The target is a homolog of TOM20, a mitochondrial import receptor subunit, from fish of the group Percomorphaceae. Its site comprises helices and an adjoining loop, where hydrophobic side chains lie among polar ones.

Target sequence: KERAGLAKLPDLKDAEAVQKFFLEEIQLGEELLAQGDYEKGVDHLTNAIAVCGQPQQLLQVLQQTLPPPVFQMLLTKLPSISQQLRVLCLAQGDFDT

Starting antibody Fv: VH: QVQLQESGPGLVKPSETLSLTCAVSGHSVTSFYFWGWIRQPPGRGLEWIGSINYYGRTTTNPSLKSRATISVDTSKNQFSLKLNSVTAADTAVYYCARRRIVTQEIDYWGQGTLVTVSS VL: DIQLTQSPSFLSASVGDRVTIICRASQGSFSNLAWYQQKPGKAPKLLIYAASVLESGVPSRFSGSGSGTEFTLTISSLQPEDFATYYCQQSENLILTFGQGTKVEIK

A model of the two together, with the target as the first chain:
């Protein structure tokens, strides 16, 4: 079953669905990176970051493990993911924090 | 099917170097994982020694940092541990292991090999 | 570095009992705690990762919960094959730490 970008995000109120989505996107991203498909691999990793509550810790792990050019590619996509994460948080009703 | 198998001498003399190799089958050591070593003294708990990814980036238990070297040989699909200046305290079952990057759990373990440090 | 302390270190139980094992971390971190089962003479086997996610092929009587500094492994109805030593494991800054283990024995 193929995933299509952020249109397929889980219900953010469903912690179990969010965790499952996070782990599945990480596993798929890692597999694609190992196959040399850096663009698709990074896309899936950014999907996982989009639902991560503390993305800085995840980014520290990725910085220490990804090839530098691949990590730079991921950084290039972070502004859009951070924006999308902010939108998703607003949709959950967390307006004053 | 991923399999990990330790090999190396079962007996090492004090002050010498313990050398172990882990052969990986069913998967490439160049894949996006940490490859590492964990040991267990007889009747004791588990102690992480260190890990390496396919780029050669290593992280080592601070207590073993000065003595432990982990390396990868991509042409043989293997990774290795060298532990210098061993003493009787280094007697343990040594496991090689594959660790997932983000969630950091070990999903495959070797069967383990006992290394005894004795005169 | 995170220190992990398991409670109890030793537990005597009967088949059918509900068993709870606690793992406490010395400081809070990302909820990436894992649980392993180890039988004598064998390598550990992954049961639970990410605090609460059951590894494929692990019986549903095993469950994990917790966050922050306190985590639990629960066996809802202990079976004969569950008598083993259980370890928790966490990581921070790529350094792995294991709890000291909990041995579950027949009463």
């Amino acid at each position: 079953k193929e995933r299509a970008g952020l249109a397929k995000l889980p219900d953010l109120k469903d912690a179990e669905a969010v965790q499952k989505f996070f782990l599945e996107e990480i596993q798929l991203g890692e597999e694609l990176l190992a196959q040399g498909d850096y663009e698709k691999g990074v896309d899936h990793l950014t999907n996982a970051i989009a639902v991560c509550g503390q993305p800085q810790q995840l980014l520290q792990v990725l910085q220490q493990t990804l090839p530098p050019p691949v990590f730079q590619m991921l950084l290039t996509k972070l502004p859009s993911i951070s924006q999308q994460l902010r939108v998703l948080c607003l949709a959950q009703g967390d307006f004053d924090t | 099917q991923v399999q990990l198998q330790e090999s190396g001498p079962g007996l090492v003399k004090p002050s010498e170097t313990l050398s172990l190799t882990c052969a990986v089958s069913g998967h490439s050591v160049t894949s996006f994982y940490f490859w590492g070593w964990i040991r267990q003294p007889p009747g004791r708990g588990l102690e992480w020694i260190g890990s390496i990814n396919y780029y050669g980036r290593t992280t080592t238990n601070p207590s073993l940092k000065s003595r432990a070297t982990i390396s990868v040989d991509t042409s043989k699909n293997q990774f290795s541990l060298k532990l210098n200046s061993v003493t009787a305290a280094d007697t343990a079952v040594y496991y090689c292991a594959r660790r997932r990057i983000v969630t950091q759990e070990i999903d495959y373990w070797g069967q383990g090999t006992l290394v005894t440090v004795s005169s | 570095d995170i220190q992990l302390t398991q409670s109890p270190s030793f537990l005597s139980a009967s088949v059918g009992d509900r068993v709870t094992i606690i793992c406490r971390a010395s400081q809070g971190s990302f909820s990436n705690l894992a649980w392993y089962q180890q039988k004598p003479g064998k390598a550990p086997k992954l049961l639970i990762y990410a605090a609460s996610v059951l590894e494929s092929g692990v019986p549903s009587r095993f469950s994990g919960s917790g966050s922050g500094t306190e985590f639990t492994l629960t066996i809802s109805s202990l079976q004969p094959e569950d008598f083993a030593t259980y370890y928790c494991q966490q990581s921070e800054n790529l350094i792995l730490t294991f709890g000291q283990g909990t041995k579950v024995e027949i009463k």

Numbering is sequential along each chain. All structures are computed, and each change's effect is inferred from the modelled interface rather than measured. Each round alters the best design so far, called the parent.

## Round 1: CDR-H1

Heavy-chain p.Phe32Leu alters a starting design that has no reliably modelled pose. The variant's affinity is estimated to be higher than the parent's, and the change is kept. Leu32 rests against target Leu33, Tyr38 and Pro67, a hydrophobic patch that probably accommodates leucine better than a rigid ring.

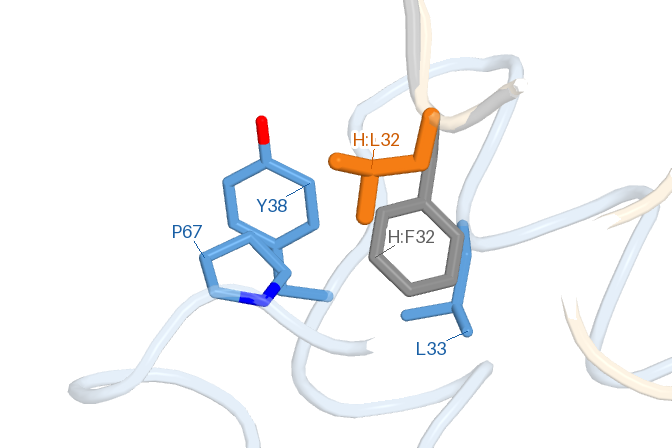
Heavy-chain p.Phe32Leu, with the old side chain gray, the new one orange, and target Leu33, Tyr38 and Pro67 blue. The close-ups each come from a single predicted structure, whose polar contacts are dashed; the discussion ignores those that don't recur across predictions.

## Round 2: CDR-L1

Light-chain p.Phe30Ser removes a ring lying against target Phe22 and Leu58. The model expects binding to hold, and the parent stays. Serine finds no stable partner, but heavy-chain Tyr54 reaches target Pro67, perhaps compensating.

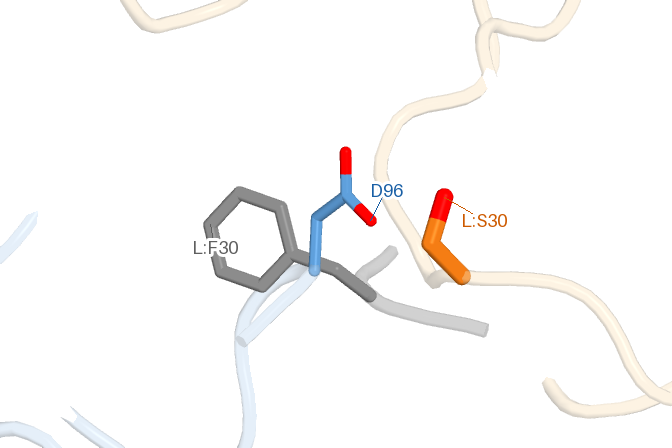
Light-chain p.Phe30Ser, shown with target Asp96.

## Round 3: CDR-H1 and CDR-L3

Heavy-chain p.Leu32Phe/light-chain p.Leu94His replaces the leucine on the hydrophobic patch and another touching target Gln64. In predicted binding, the parent has a large advantage and remains. The variant cannot be placed reliably. Undoing round 1 is a plausible cause, although histidine may contribute.

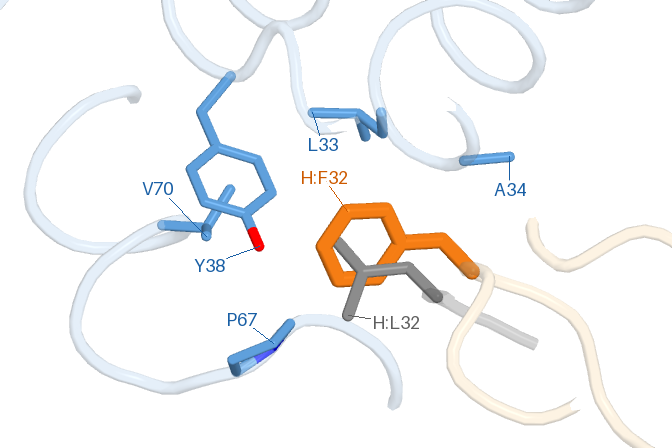
Heavy-chain p.Leu32Phe near target Leu33, Tyr38 and Pro67.

## Round 4: CDR-H1 and CDR-H2

Heavy-chain p.Tyr33Arg/p.Arg57Gln replaces a tyrosine touching target Ala34 and an arginine hydrogen-bonded to the backbone of target Gln64. The variant is predicted to match the parent and is not adopted. In a shifted pose, Arg33 forms salt bridges with target Glu30 and Glu31. Losses may offset these: Gln57 has no lasting contact, and heavy-chain Thr103 gives up its backbone bond to target Glu30.

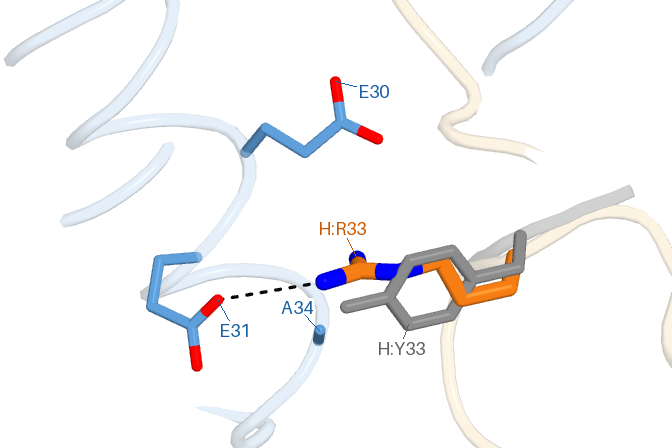
Heavy-chain p.Tyr33Arg beside target Glu30, Glu31 and Ala34.

## Round 5: CDR-H2 and CDR-H3

Heavy-chain p.Arg57Ile/p.Val102Asn replaces that same arginine and a valine nestled against target Ile26, Glu30 and Leu62, its backbone bonded to Glu30. Estimated affinity is far below the parent's, and the pair is dropped. No dependable pose emerges. Burying a polar amide among aliphatic groups is probably costly, but neither change is tested alone.

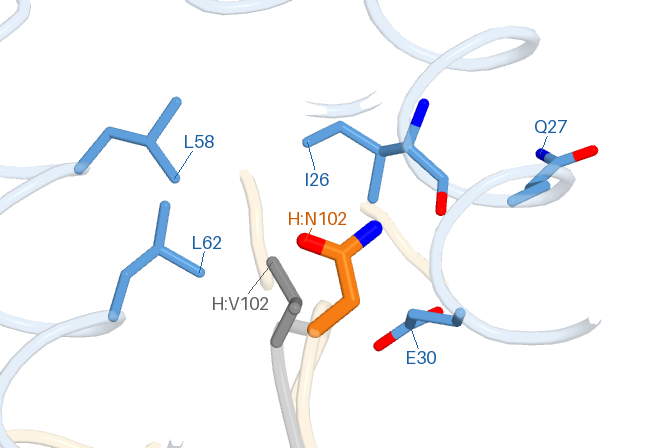
Heavy-chain p.Val102Asn overlaid on the parent's pose, with target Ile26, Glu30 and Leu62.

## Round 6: CDR-H3

Heavy-chain p.Glu105Arg reverses the charge of a residue with no persistent target contact. The model expects binding to rise, and this becomes the parent. Arg105 forms a salt bridge with target Glu30, and heavy-chain Arg100 gains one with target Glu31, although heavy-chain Arg57 loses its hydrogen bond. Attraction probably replaces repulsion near this acidic pair.

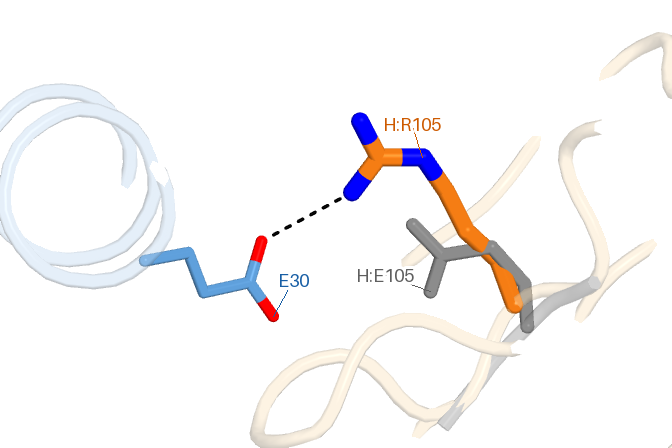
Heavy-chain p.Glu105Arg beside target Glu30.

## Round 7: CDR-H3 and CDR-L1

In heavy-chain p.Ile101Val/light-chain p.Phe30Leu, the outgoing isoleucine only grazes the site, while the phenylalanine contacts target Phe22, Gln57 and Leu58. Predicted binding is a tie, so the parent stands. The Val101 backbone hydrogen-bonds to target Thr65, and heavy-chain Ser31 bonds to the backbone of target Ala34, but light-chain Leu30 disengages. Gains and losses may cancel.

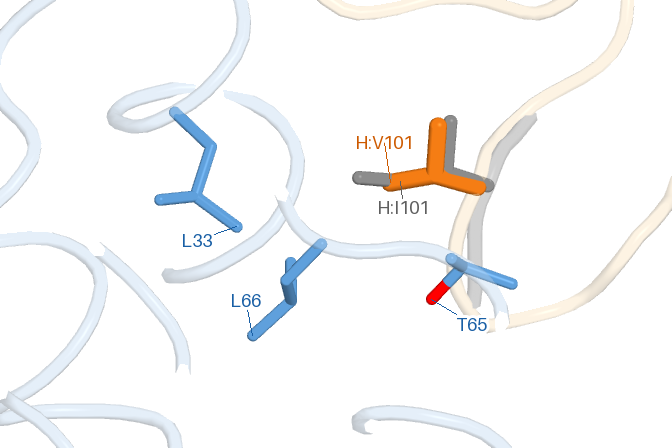
Heavy-chain p.Ile101Val with target Leu33, Thr65 and Leu66.

## Round 8: CDR-L1

Light-chain p.Ser29Gly removes a side chain that brushes target Gln57. The variant is predicted to match the parent, which stays. Glycine touches Gln57 just as lightly, suggesting that the hydroxyl contributes little.

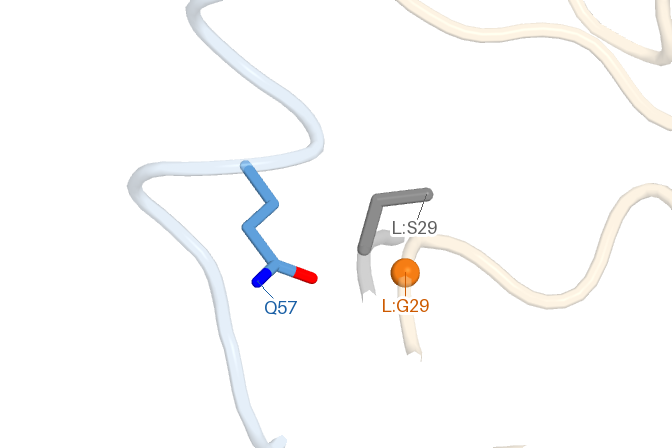
Light-chain p.Ser29Gly near target Gln57.

## Round 9: CDR-H1 and CDR-H2

Heavy-chain p.Leu32Ile/p.Tyr55His alters the leucine on the hydrophobic patch and a tyrosine against target Pro67. Affinity is estimated to be lower than the parent's, and neither change is kept. Both new residues retain those contacts, while light-chain Leu94 leaves target Gln64. Poorer shape matching is possible, but the contacts do not identify the responsible change.

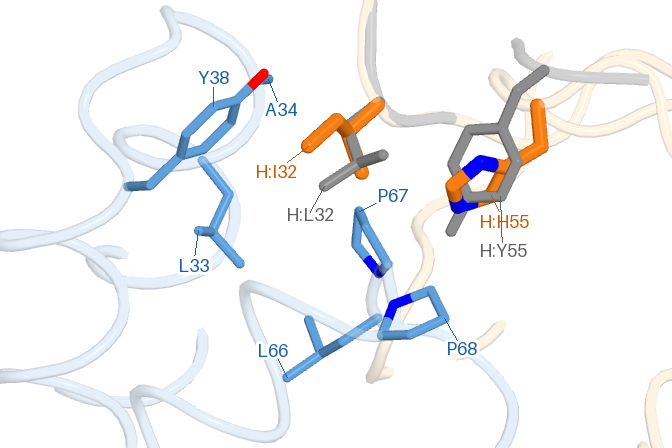
Heavy-chain p.Leu32Ile/p.Tyr55His with target Leu33, Tyr38, Leu66 and Pro67.

## Round 10: CDR-H3 and CDR-L3

Heavy-chain p.Arg100Leu/light-chain p.Glu92Leu replaces an arginine that lies against target Glu30 and pairs with Glu31, plus a glutamate without a stable partner. The model expects binding to rise, and both carry forward. Leu100 keeps the packing without the salt bridge, and Leu92 remains unengaged. Heavy-chain Ile101 settles against target Thr65, light-chain Phe30 reaches target Val61, and heavy-chain Arg57 regains its bond. Closer seating or removal of an acid may explain the gain.

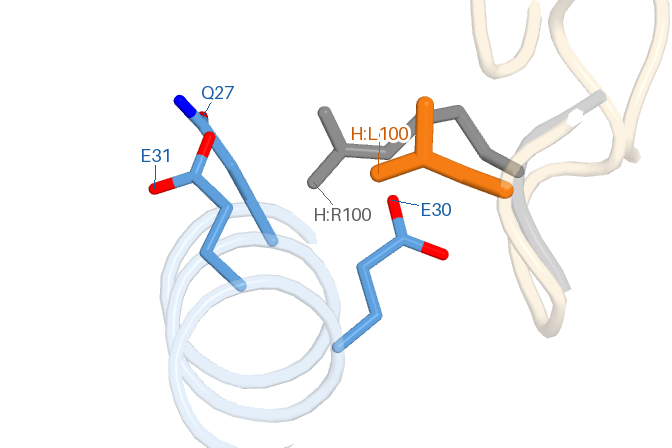
Heavy-chain p.Arg100Leu beside target Gln27, Glu30 and Glu31.

## Round 11: CDR-L2

Light-chain p.Ala50Val enlarges a residue that just reaches target Leu23. Predicted binding favors the parent, so alanine stays. Valine meets Leu23 more fully, but heavy-chain Ile101 loses its packing against target Thr65. The added bulk may disturb the fit elsewhere.

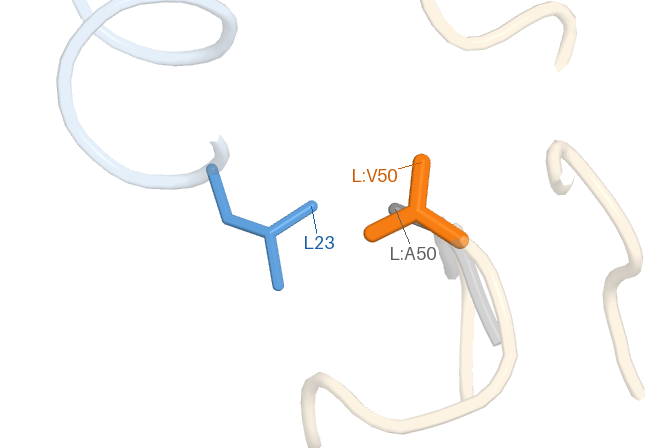
Light-chain p.Ala50Val beside target Leu23.

## Round 12: CDR-H1 and CDR-L3

Heavy-chain p.Phe34Leu/light-chain p.Ser91Ala replaces a ring against target Thr65 and a serine lacking steady contact. The variant is predicted to outbind the parent and succeeds it. Leu34 still meets Thr65, and Ala91 stays unengaged. Hydrogen bonds appear between heavy-chain Tyr55 and target Thr65, and between light-chain Gly28 and target Gln57. Heavy-chain Thr103 reaches target Ile26 as neighboring Val102 leaves target Leu62. Together, the smaller side chains may let the loops settle better.

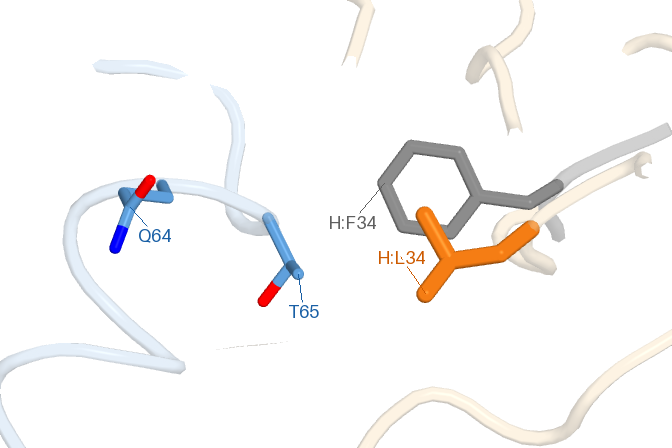
Heavy-chain p.Phe34Leu near target Gln64 and Thr65.

## Round 13: CDR-L1

Light-chain p.Gly28Pro stiffens a position whose backbone hydrogen-bonds to target Gln57. Estimated affinity is close to the parent's, and glycine stays. The bond persists, presumably through the carbonyl, which proline also offers.

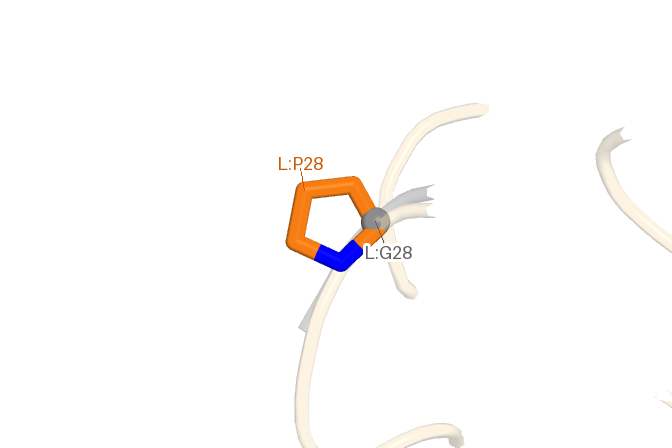
Light-chain p.Gly28Pro, with no target residue near enough to draw.

## Round 14: CDR-H1 and CDR-H3

Heavy-chain p.Tyr33Phe/p.Thr103Lys alters the tyrosine on target Ala34 and a threonine that touches target Ile26 and bonds to target Glu30 through both hydroxyl and backbone. The model expects binding to fall sharply, and the parent remains. No trustworthy pose results. Lysine probably cannot reproduce threonine's compact bonding despite its complementary charge, though the lost tyrosine hydroxyl may also matter.

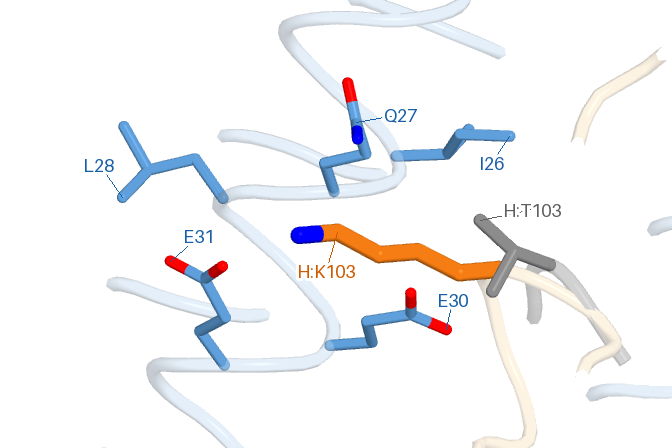
Heavy-chain p.Thr103Lys overlaid on the parent's pose, with target Ile26, Gln27 and Glu30.

## Round 15: CDR-H1 and CDR-L1

Heavy-chain p.Leu34Arg/light-chain p.Phe30Asp replaces the leucine on target Thr65 and the ring spanning target Phe22, Gln57, Leu58 and Val61. The advantage in predicted binding goes to the parent, which is retained. Arg34 finds no stable partner, light-chain Asp30 only skims the surface, and heavy-chain Tyr55 loses its hydrogen bonds. Charge probably suits these packing positions poorly, since earlier variants tolerate losing the ring.

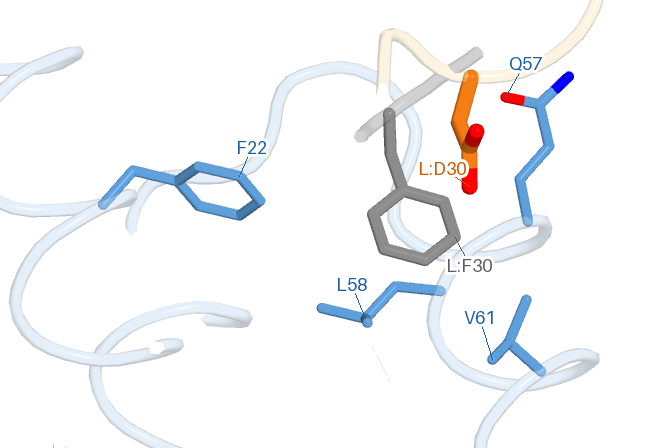
Light-chain p.Phe30Asp with target Phe22, Gln57, Leu58 and Val61.

## Round 16: CDR-H1

Heavy-chain p.Tyr33Glu substitutes an acid for the ring on target Ala34. The variant is predicted to underperform the parent by a wide margin and is discarded. Glutamate scarcely reaches Ala34, and packing against target Ile26 by heavy-chain Thr103 and against target Gln27 by light-chain Tyr49 disappears. Repulsion from target Glu30 and Glu31 is plausible, given that arginine here pairs with both in round 4.

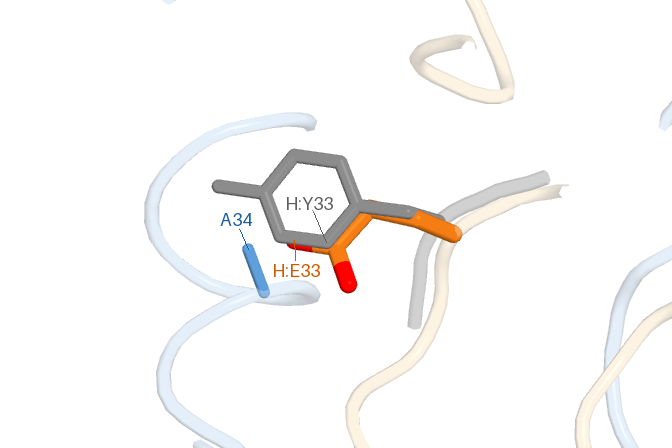
Heavy-chain p.Tyr33Glu beside target Ala34.

## The resulting interface

The best design comes from round 12 and is predicted to bind far better than the start, with a confidently modelled interface. It carries heavy-chain p.Phe32Leu/p.Phe34Leu/p.Arg100Leu/p.Glu105Arg and light-chain p.Ser91Ala/p.Glu92Leu.

Final sequences: VH: QVQLQESGPGLVKPSETLSLTCAVSGHSVTSLYLWGWIRQPPGRGLEWIGSINYYGRTTTNPSLKSRATISVDTSKNQFSLKLNSVTAADTAVYYCARRLIVTQRIDYWGQGTLVTVSS VL: DIQLTQSPSFLSASVGDRVTIICRASQGSFSNLAWYQQKPGKAPKLLIYAASVLESGVPSRFSGSGSGTEFTLTISSLQPEDFATYYCQQALNLILTFGQGTKVEIK

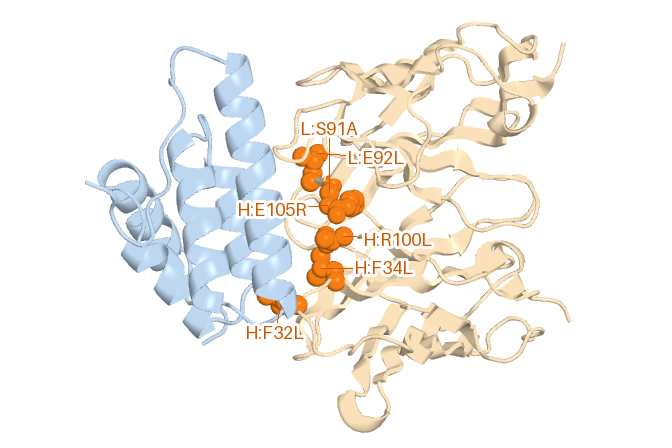
The final complex, with the target pale blue, the binder pale orange and side chains differing from the start as orange spheres.

The predictions favor leucine at heavy-chain position 32, against target Leu33 and Pro67. Around target Glu30 they favor compact heavy-chain Val102 and Thr103, which combine packing with hydrogen bonds, and positively charged Arg105. Heavy-chain Tyr33 and Tyr55 supply aromatic contacts, while light-chain Phe30, Asn93 and Leu94 cover the target helix from Gln57 to Thr65, although that phenylalanine appears replaceable in earlier parents. Heavy-chain Leu34 and Leu100 are supported only alongside their accompanying light-chain changes.

The predictions disfavor acids at heavy-chain positions 33 and 105 and extra bulk at light-chain position 50. On the less certain evidence of paired changes, they also argue against polar or charged replacements at the hydrophobic contacts of heavy-chain positions 34 and 102, and against a long side chain at heavy-chain position 103.